User: The target is holo-[acyl-carrier-protein] synthase from Actinomycetota: MIRGIGVDAVDIERFRTSLGRTPSMRGRLFTEQELADVAEQVDQVRSLAARFAAREAVMKAMGLGLGAFGFHEVWVSRSTSGAPLLHVTGRAAELAVDRGITSWHLSLTHTDLVAIAYVVAE

The starting nanobody, numbered sequentially along the chain, is: QVQLQESGGGLVQAGGSLRLSCTASGRTFSNFDMGWFRQAPGKEREFVATVSWDGENTDYADSVKGRFTISRDNAKNTVYLQMNSLKPEDTAVYYCAAAVLPPNWEASEVDYWGQGTQVTVSS

The predicted pose of the binder on its target:
Amino acid sequence: MIRGIGVDAVDIERFRTSLGRTPSMRGRLFTEQELADVAEQVDQVRSLAARFAAREAVMKAMGLGLGAFGFHEVWVSRSTSGAPLLHVTGRAAELAVDRGITSWHLSLTHTDLVAIAYVVAE
Amino acid sequence: QVQLQESGGGLVQAGGSLRLSCTASGRTFSNFDMGWFRQAPGKEREFVATVSWDGENTDYADSVKGRFTISRDNAKNTVYLQMNSLKPEDTAVYYCAAAVLPPNWEASEVDYWGQGTQVTVSS
């Protein structure tokens, strides 16, 4: 049974500007693993924007807003095939359990201009 | 999810000082960059000052630089605006703002607004 659906789009150049305003923002928003997963990319910002969009999509799937959980409690890894995998921990996991959510599905995409995350909560 | 409540507004003579406070509800205050905007009658809401989530980076509108100081206390979930050398043109409603990713601190980029507090500077 689908418990929720969330989608979010992040403007990549606006996101780039935001990251540049505060030098510590990368570590605040993203886990060390997420930063490591994108470290070899020529332009990391598109991949990070998609991962931030995933956090917002998770919030929307649960009917919540920014501030419901910490940024490191939801994060994205890559499978061996390269597919994105969503991890939900801490307070975010507690909120998911309260809503009867037992599994998460994630798809990410981007253009040169926008990064998009789709999340289905079951 | 986050509620912002301003205090400390009032009437002050030109050249005087005033300190605004904004207290945030919730356990994730440190997720947010915090800022102050103001809106004079008949004008659009304008950016005044910002402080990063960790308190290490600040920025100010040119019209207030050198006179206003923004700071935050994450243990108290509070952001402050110290306003010195006030001028009649500083008269406005001052709004506390919280945002995660405000690339330019445009009003449309603000995630949560306070209710506003009136500051009136008499000449």

Advisor: All structures and binding effects here are computed, not measured.

User: In the binder's CDR1, Thr28 rests on target Gly67 and hydrogen-bonds to its backbone. What does Thr28 to Phe do?

Advisor: It is predicted to bind more tightly and becomes the current lead. The ring lies along the target's Gly67 to Gly70 loop and reaches Arg91. Covering this glycine-rich surface probably outweighs the lost hydrogen bond.

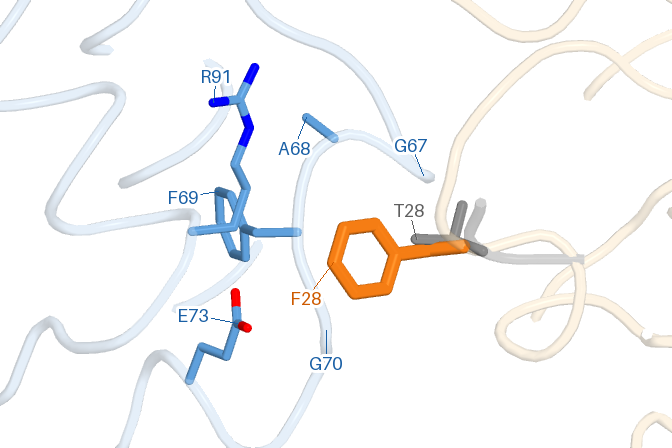
Thr28 to Phe beside target Gly67 to Gly70 and Arg91, with the old side chain gray, the new one orange and target residues blue. Each close-up shows one of several predicted models, with close polar atoms joined by dashes; the discussion ignores those that don't recur across predictions.

User: And Pro103 to Ser in CDR3? The proline touches target Arg14 and Thr17.

Advisor: This is a predicted gain, so it is kept. Ser103 stays against Thr17, and its backbone hydrogen-bonds to target Arg21, replacing a bond from binder Pro102. Removing the proline may let the loop settle more comfortably.

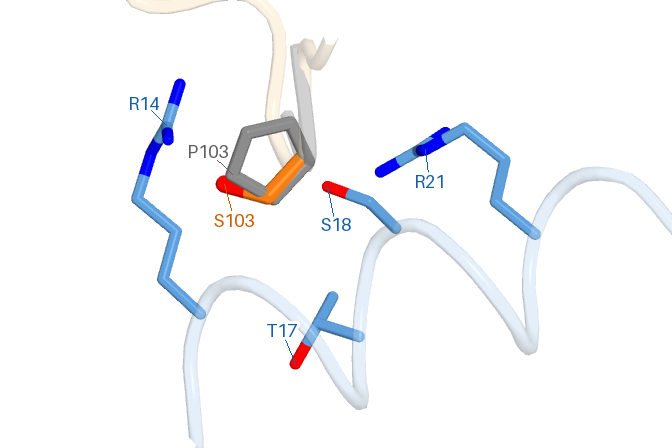
Pro103 to Ser near target Arg14, Thr17, Ser18 and Arg21.

User: What about Ser30 to Asp, Glu56 to Asp and Leu101 to Tyr? Ser30 grazes target Arg28, Glu56 has no lasting contact, and Leu101 nestles against target Phe15, Ser18, Met25 and Phe52.

Advisor: The variant outperforms in silico by a wide margin, and all three carry forward. Tyr101 keeps the phenylalanine and methionine contacts and adds packing on target Val10 and Arg14, while the aspartates contribute little direct contact. Fuller occupation of this hydrophobic pocket is a likely reason, though the substitution is not isolated.

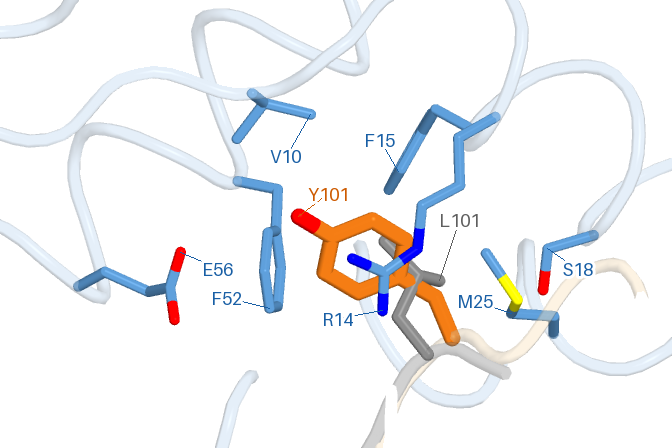
Leu101 to Tyr among target Val10, Arg14, Phe15, Met25 and Phe52.

User: Next come Asp33 to Thr, Asp111 to Gly and Tyr112 to Asn. Asp33 forms a salt bridge with target Arg28. The other two lean on target Leu66, with Tyr112 also hydrogen-bonding to its backbone.

Advisor: The predicted loss is large, so the current lead stays. The salt bridge disappears, and Gly111 and Asn112 only brush Leu66. Uncovering that leucine may account for part of the cost.

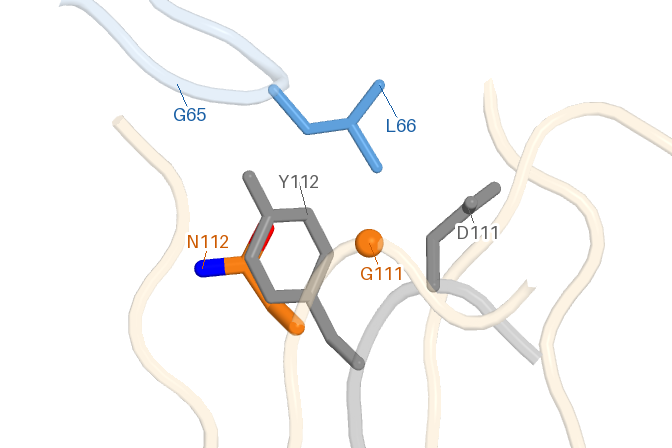
Tyr112 to Asn and Asp111 to Gly beside target Gly65 and Leu66.

User: How do Asp33 to Met, Trp53 to Tyr and Asn57 to Asp fare? Asp33 has that salt bridge, CDR2's Trp53 contacts target Ser24 and Arg28, and Asn57 skims target Arg21 and Thr22.

Advisor: This variant is superior by the score and becomes the current lead. Met33 meets Thr22, Tyr53 adds target Met25 but loses a hydrogen bond to Ser24, and Asp57 stays peripheral. Binder Asp30 and Asp54 now pair with Arg28, which may make Asp33 dispensable, although credit belongs to the set.

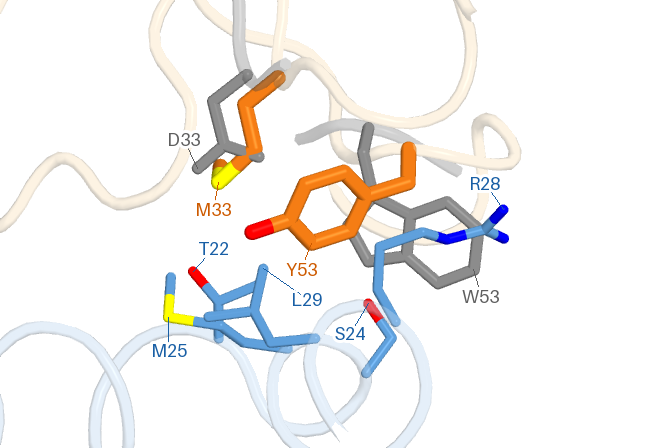
Trp53 to Tyr and Asp33 to Met near target Thr22, Ser24, Met25 and Arg28.

User: Consider Asp57 to Thr, Ser103 to Trp and Asn104 to Val. Ser103 sits on target Thr17 and Ser18, with backbone bonds to Ser18 and Arg21. The others make only glancing contact.

Advisor: The combination is predicted to be strongly deleterious and is dropped. No reliable binding arrangement emerges, so the new contacts are unknown. Tryptophan may be too bulky so close to the target helix.

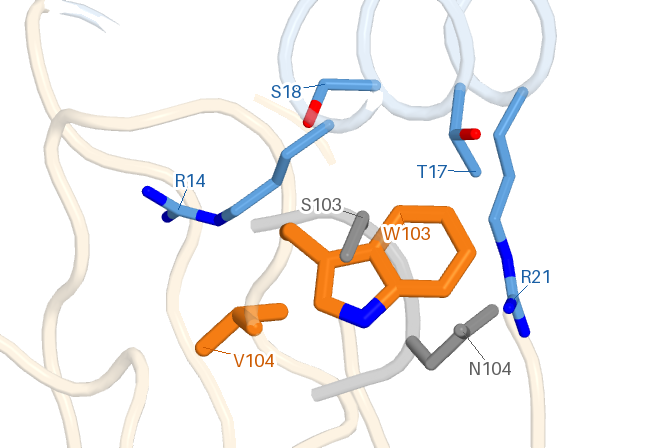
Ser103 to Trp and Asn104 to Val, laid onto the current lead's pose near target Thr17, Ser18 and Arg21.

User: What of Tyr101 to Phe, Ser103 to Asp and Tyr112 to Arg? These occupy the target's pocket, its Thr17 and Ser18 surface, and its Leu66 site, respectively.

Advisor: The variant is predicted to bind much more weakly and is not kept. Phe101 preserves the pocket contacts, and Asp103 gains a salt bridge to target Arg21 but leaves Ser18. Arg112 loses both the packing and the hydrogen bond at Leu66, a plausible contributor.

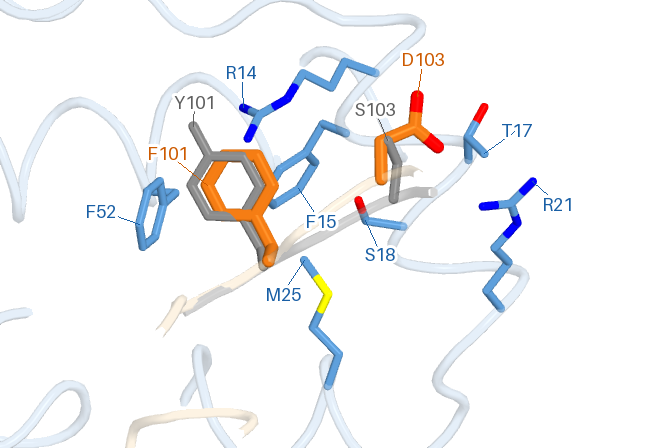
Tyr101 to Phe and Ser103 to Asp near target Phe15, Ser18, Arg21 and Phe52.

User: And Asp30 to Gln, Met33 to His and Tyr53 to Gln? Asp30 pairs with target Arg28, Met33 touches target Thr22, and Tyr53 covers target Ser24, Met25 and Arg28.

Advisor: It underperforms in silico, leaving the current lead in place. His33 hydrogen-bonds to Thr22, but Gln30 cannot form the salt bridge and Gln53 touches only Arg28. The lost charge and aromatic surface probably outweigh the new bond.

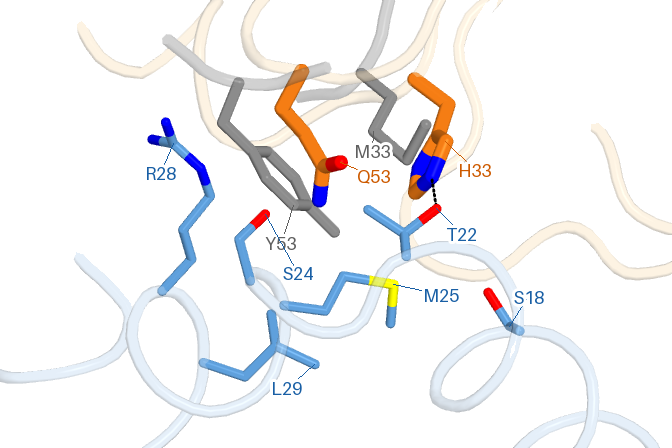
Tyr53 to Gln and Met33 to His near target Thr22, Ser24, Met25 and Arg28.

User: Suppose the substitutions are Phe32 to Tyr, Tyr53 to Phe and Ser103 to Asp. Phe32 lies on target Leu66 and Gly67, while Tyr53 and Ser103 contact target Ser24 and Ser18, among others.

Advisor: That brings a large predicted loss and is discarded. Tyr32 hydrogen-bonds to the Gly67 backbone, binder Gln1 loses contacts with that loop, and Phe53 trades Ser24 for target Thr22. Asp103 again swaps Ser18 for a salt bridge to target Arg21, possibly a poor exchange, though it is never tested alone.

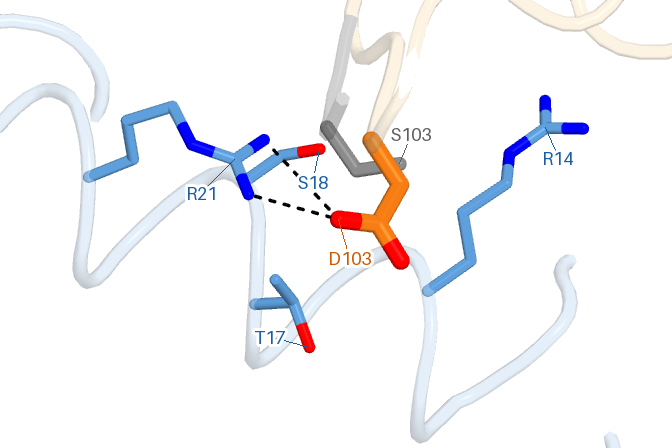
Ser103 to Asp near target Arg14, Thr17, Ser18 and Arg21.

User: What happens with Asp30 to Ser, Glu109 to Lys and Asp111 to Glu? The first two form salt bridges with target Arg28 and Arg14, and Asp111 touches target Leu66.

Advisor: The result is far inferior by the score, so nothing carries forward. Glu111 still meets Leu66, Ser30 offers Arg28 hydrogen bonds but no charge, and Lys109 puts a positive charge beside Arg14. Lost attraction and added repulsion are the likely causes.

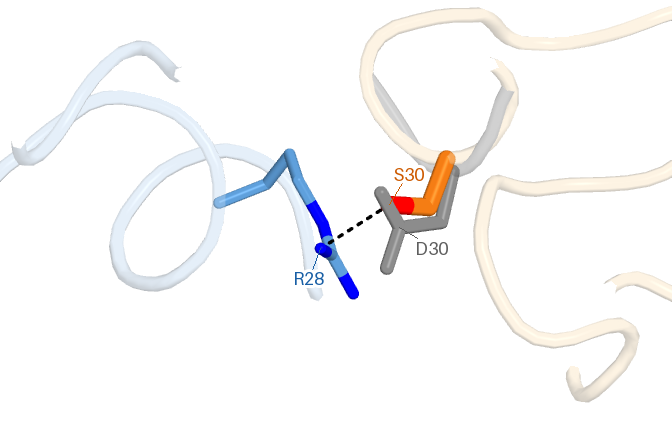
Asp30 to Ser beside target Arg28.

User: How about Tyr101 to Leu, Ser103 to Tyr and Tyr112 to Trp? The first two have backbone bonds to target Ser18, and Tyr112 covers target Leu66.

Advisor: Binding is predicted to be much weaker, and the current lead stands. Both bonds to Ser18 vanish, and Leu101 loses contact with target Arg14. Trp112 keeps its hydrogen bond to Leu66 but shifts onto target Gly65. CDR3 seems to fit less well at several points.

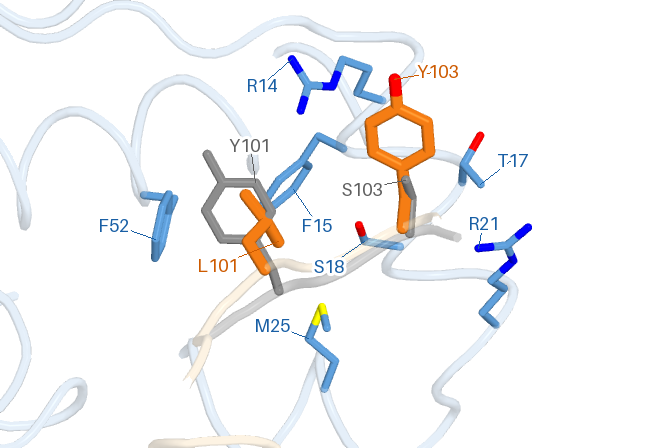
Tyr101 to Leu and Ser103 to Tyr near target Arg14, Phe15, Ser18 and Phe52.

User: Now take Phe28 to Tyr, Pro102 to Leu and Glu109 to Ile. Phe28 covers the target's glycine-rich loop, Pro102's backbone bonds to target Ser18, and Glu109 pairs with target Arg14.

Advisor: This set underperforms badly in silico and is dropped. Tyr28 trades target Arg91 for a hydrogen bond to target Glu73, and Leu102 keeps its backbone bond. Ile109 cannot form the salt bridge, which may matter, as may losing proline's rigidity.

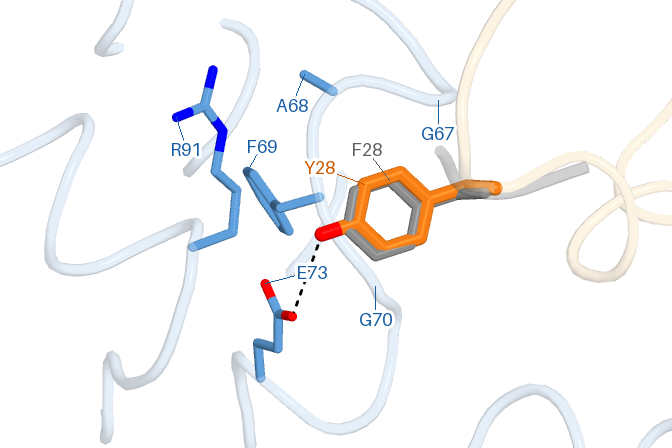
Phe28 to Tyr near target Gly67 to Gly70, Glu73 and Arg91.

User: What does Asn104 to Ser do alone? The asparagine just grazes target Thr17 and Arg21.

Advisor: It is predicted to be neutral, so Asn104 stays. Serine makes no lasting contact, suggesting that this side chain contributes little.

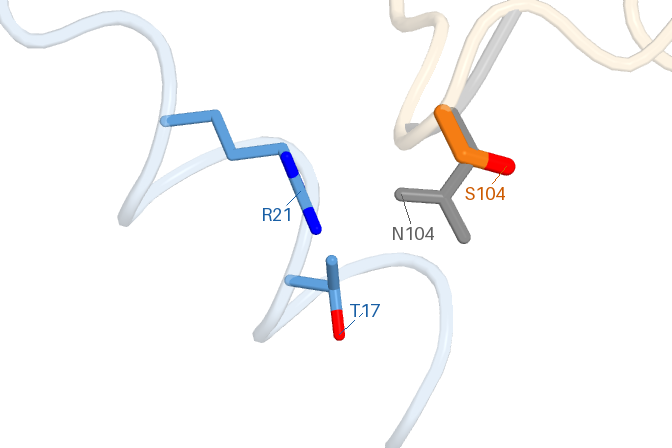
Asn104 to Ser near target Thr17 and Arg21.

User: And Phe28 to Trp, where the ring spans target Gly67 to Gly70 and Arg91?

Advisor: The two are about level by the score, and Phe28 remains. Tryptophan covers most of the loop, exchanging target Ala68 and Arg91 for Glu73. The site appears to accept a larger ring without rewarding it.

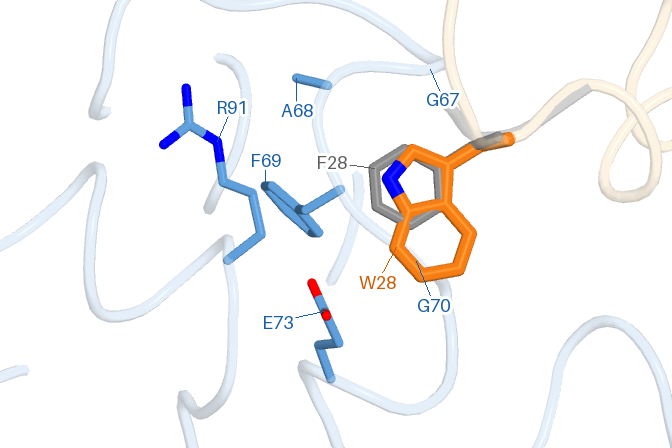
Phe28 to Trp near target Gly67 to Gly70, Glu73 and Arg91.

User: What about Tyr53 to Arg, Tyr101 to His and Glu109 to Gln? Tyr53 lies against target Arg28, Tyr101 fills the pocket, and Glu109 pairs with target Arg14.

Advisor: A large predicted loss rules this variant out, and the model finds no convincing placement for it. Chemistry suggests possible reasons: positive charge near Arg28, a smaller, more polar ring in the pocket, and no acid for Arg14.

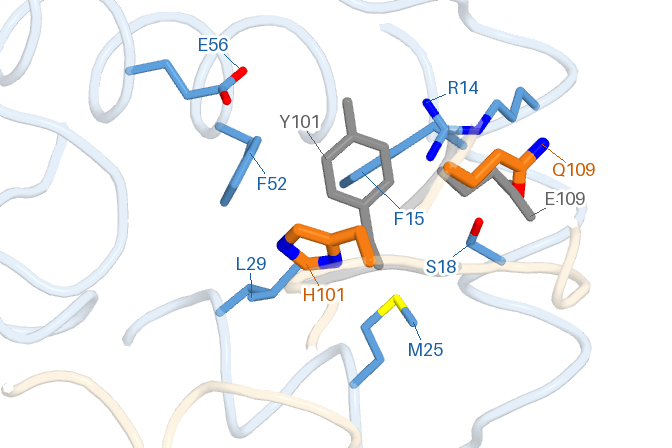
Tyr101 to His and Glu109 to Gln, laid onto the current lead's pose near target Arg14, Phe15, Met25 and Phe52.

User: Binder Asn31 hydrogen-bonds to the backbone of target Phe69 and touches target Phe71. What does Asn31 to Val do?

Advisor: Even alone, it is predicted to be strongly deleterious, so Asn31 stays. Valine still touches Phe71, but its side chain cannot hydrogen-bond, and binder Asp30 loses its backbone bond to target Arg28. The asparagine probably anchors CDR1.

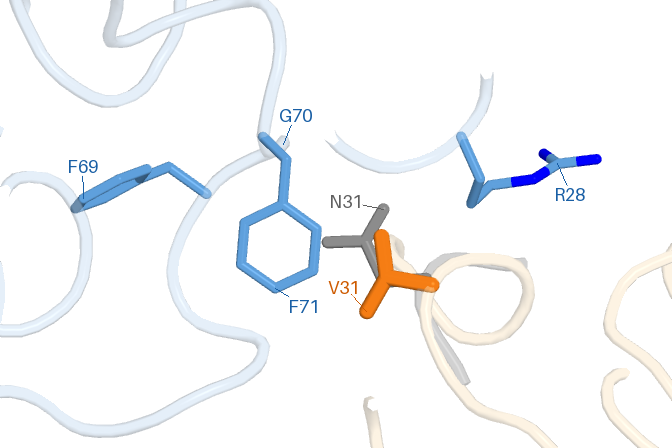
Asn31 to Val near target Arg28, Phe69, Gly70 and Phe71.

User: And Tyr53 to His, Asp59 to Asn and Tyr101 to Phe? Tyr53 covers target Ser24, Met25 and Arg28, Asp59 pairs with target Arg21, and Tyr101 sits in the pocket.

Advisor: The variant is predicted to bind far more weakly and is set aside. Phe101 retains the pocket contacts, but His53 leaves Ser24 and Asn59 loses the salt bridge. Those CDR2 losses may be responsible, though a role for the missing Tyr101 hydroxyl cannot be excluded.

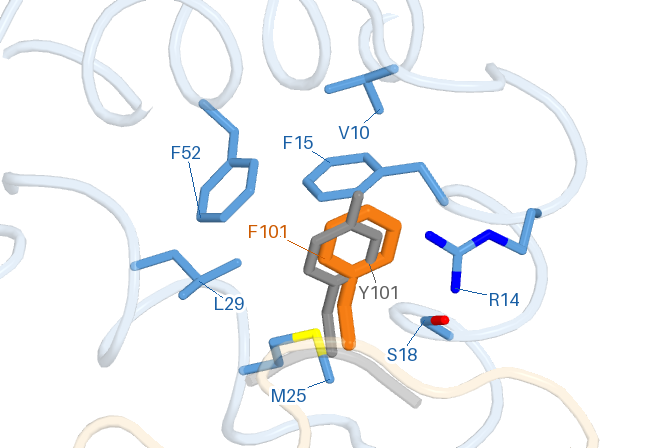
Tyr101 to Phe among target Val10, Arg14, Phe15, Ser18, Met25 and Phe52.

User: Binder Arg27 sits near another positive charge, target Arg91. What about Arg27 to Gln?

Advisor: There is no appreciable predicted change, and Arg27 is retained. Glutamine removes the like-charge pairing and hardly touches Arg91, so any repulsion was probably minor.

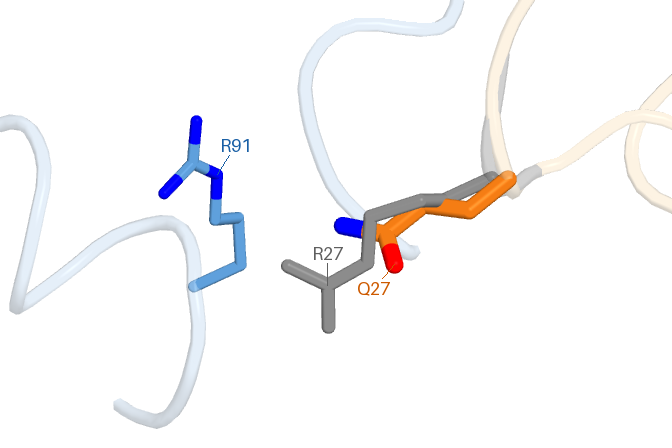
Arg27 to Gln beside target Arg91.

User: Which design is best overall?

Advisor: The current lead, which is predicted to bind far more tightly than the start, with a confidently modelled interface. It carries Thr28 to Phe, Ser30 to Asp, Asp33 to Met, Trp53 to Tyr, Glu56 to Asp, Asn57 to Asp, Leu101 to Tyr and Pro103 to Ser.

Its sequence is: QVQLQESGGGLVQAGGSLRLSCTASGRFFDNFMMGWFRQAPGKEREFVATVSYDGDDTDYADSVKGRFTISRDNAKNTVYLQMNSLKPEDTAVYYCAAAVYPSNWEASEVDYWGQGTQVTVSS

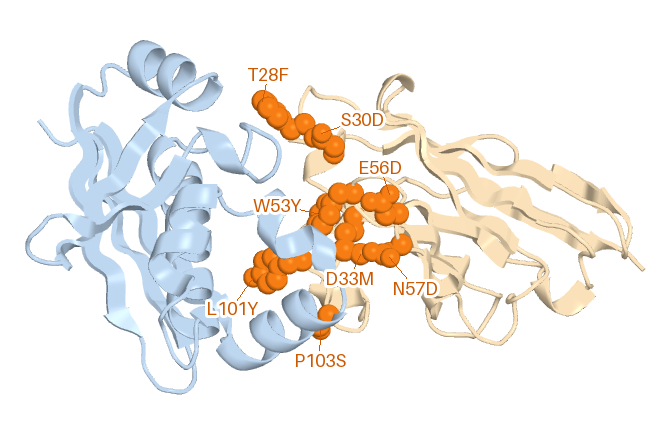
The final complex, with the target pale blue, the binder pale orange and side chains that differ from the start as orange spheres.

User: What does this target want from a binder?

Advisor: The predictions favor aromatic cover on its nonpolar patches: binder Tyr101 in the pocket of target Phe15, Met25 and Phe52, Phe or Trp at binder position 28 along target Gly67 to Gly70, Tyr53 against target Met25, and Phe32 and Tyr112 on target Leu66. They also favor Asn31 bonding to the target's Phe69 backbone, and a small Ser103 beside target Ser18.

The target's arginines appear to suit acidic partners: binder Asp30 and Asp54 for Arg28, Asp59 for Arg21, and Glu109 for Arg14. Binder positions 27 and 104 look tolerant.

The predictions discourage valine at binder position 31, bulky or acidic residues at 103, uncovering target Leu66, and neutralizing or reversing those acidic partners. Only the first rests on a lone substitution, so the others are less certain.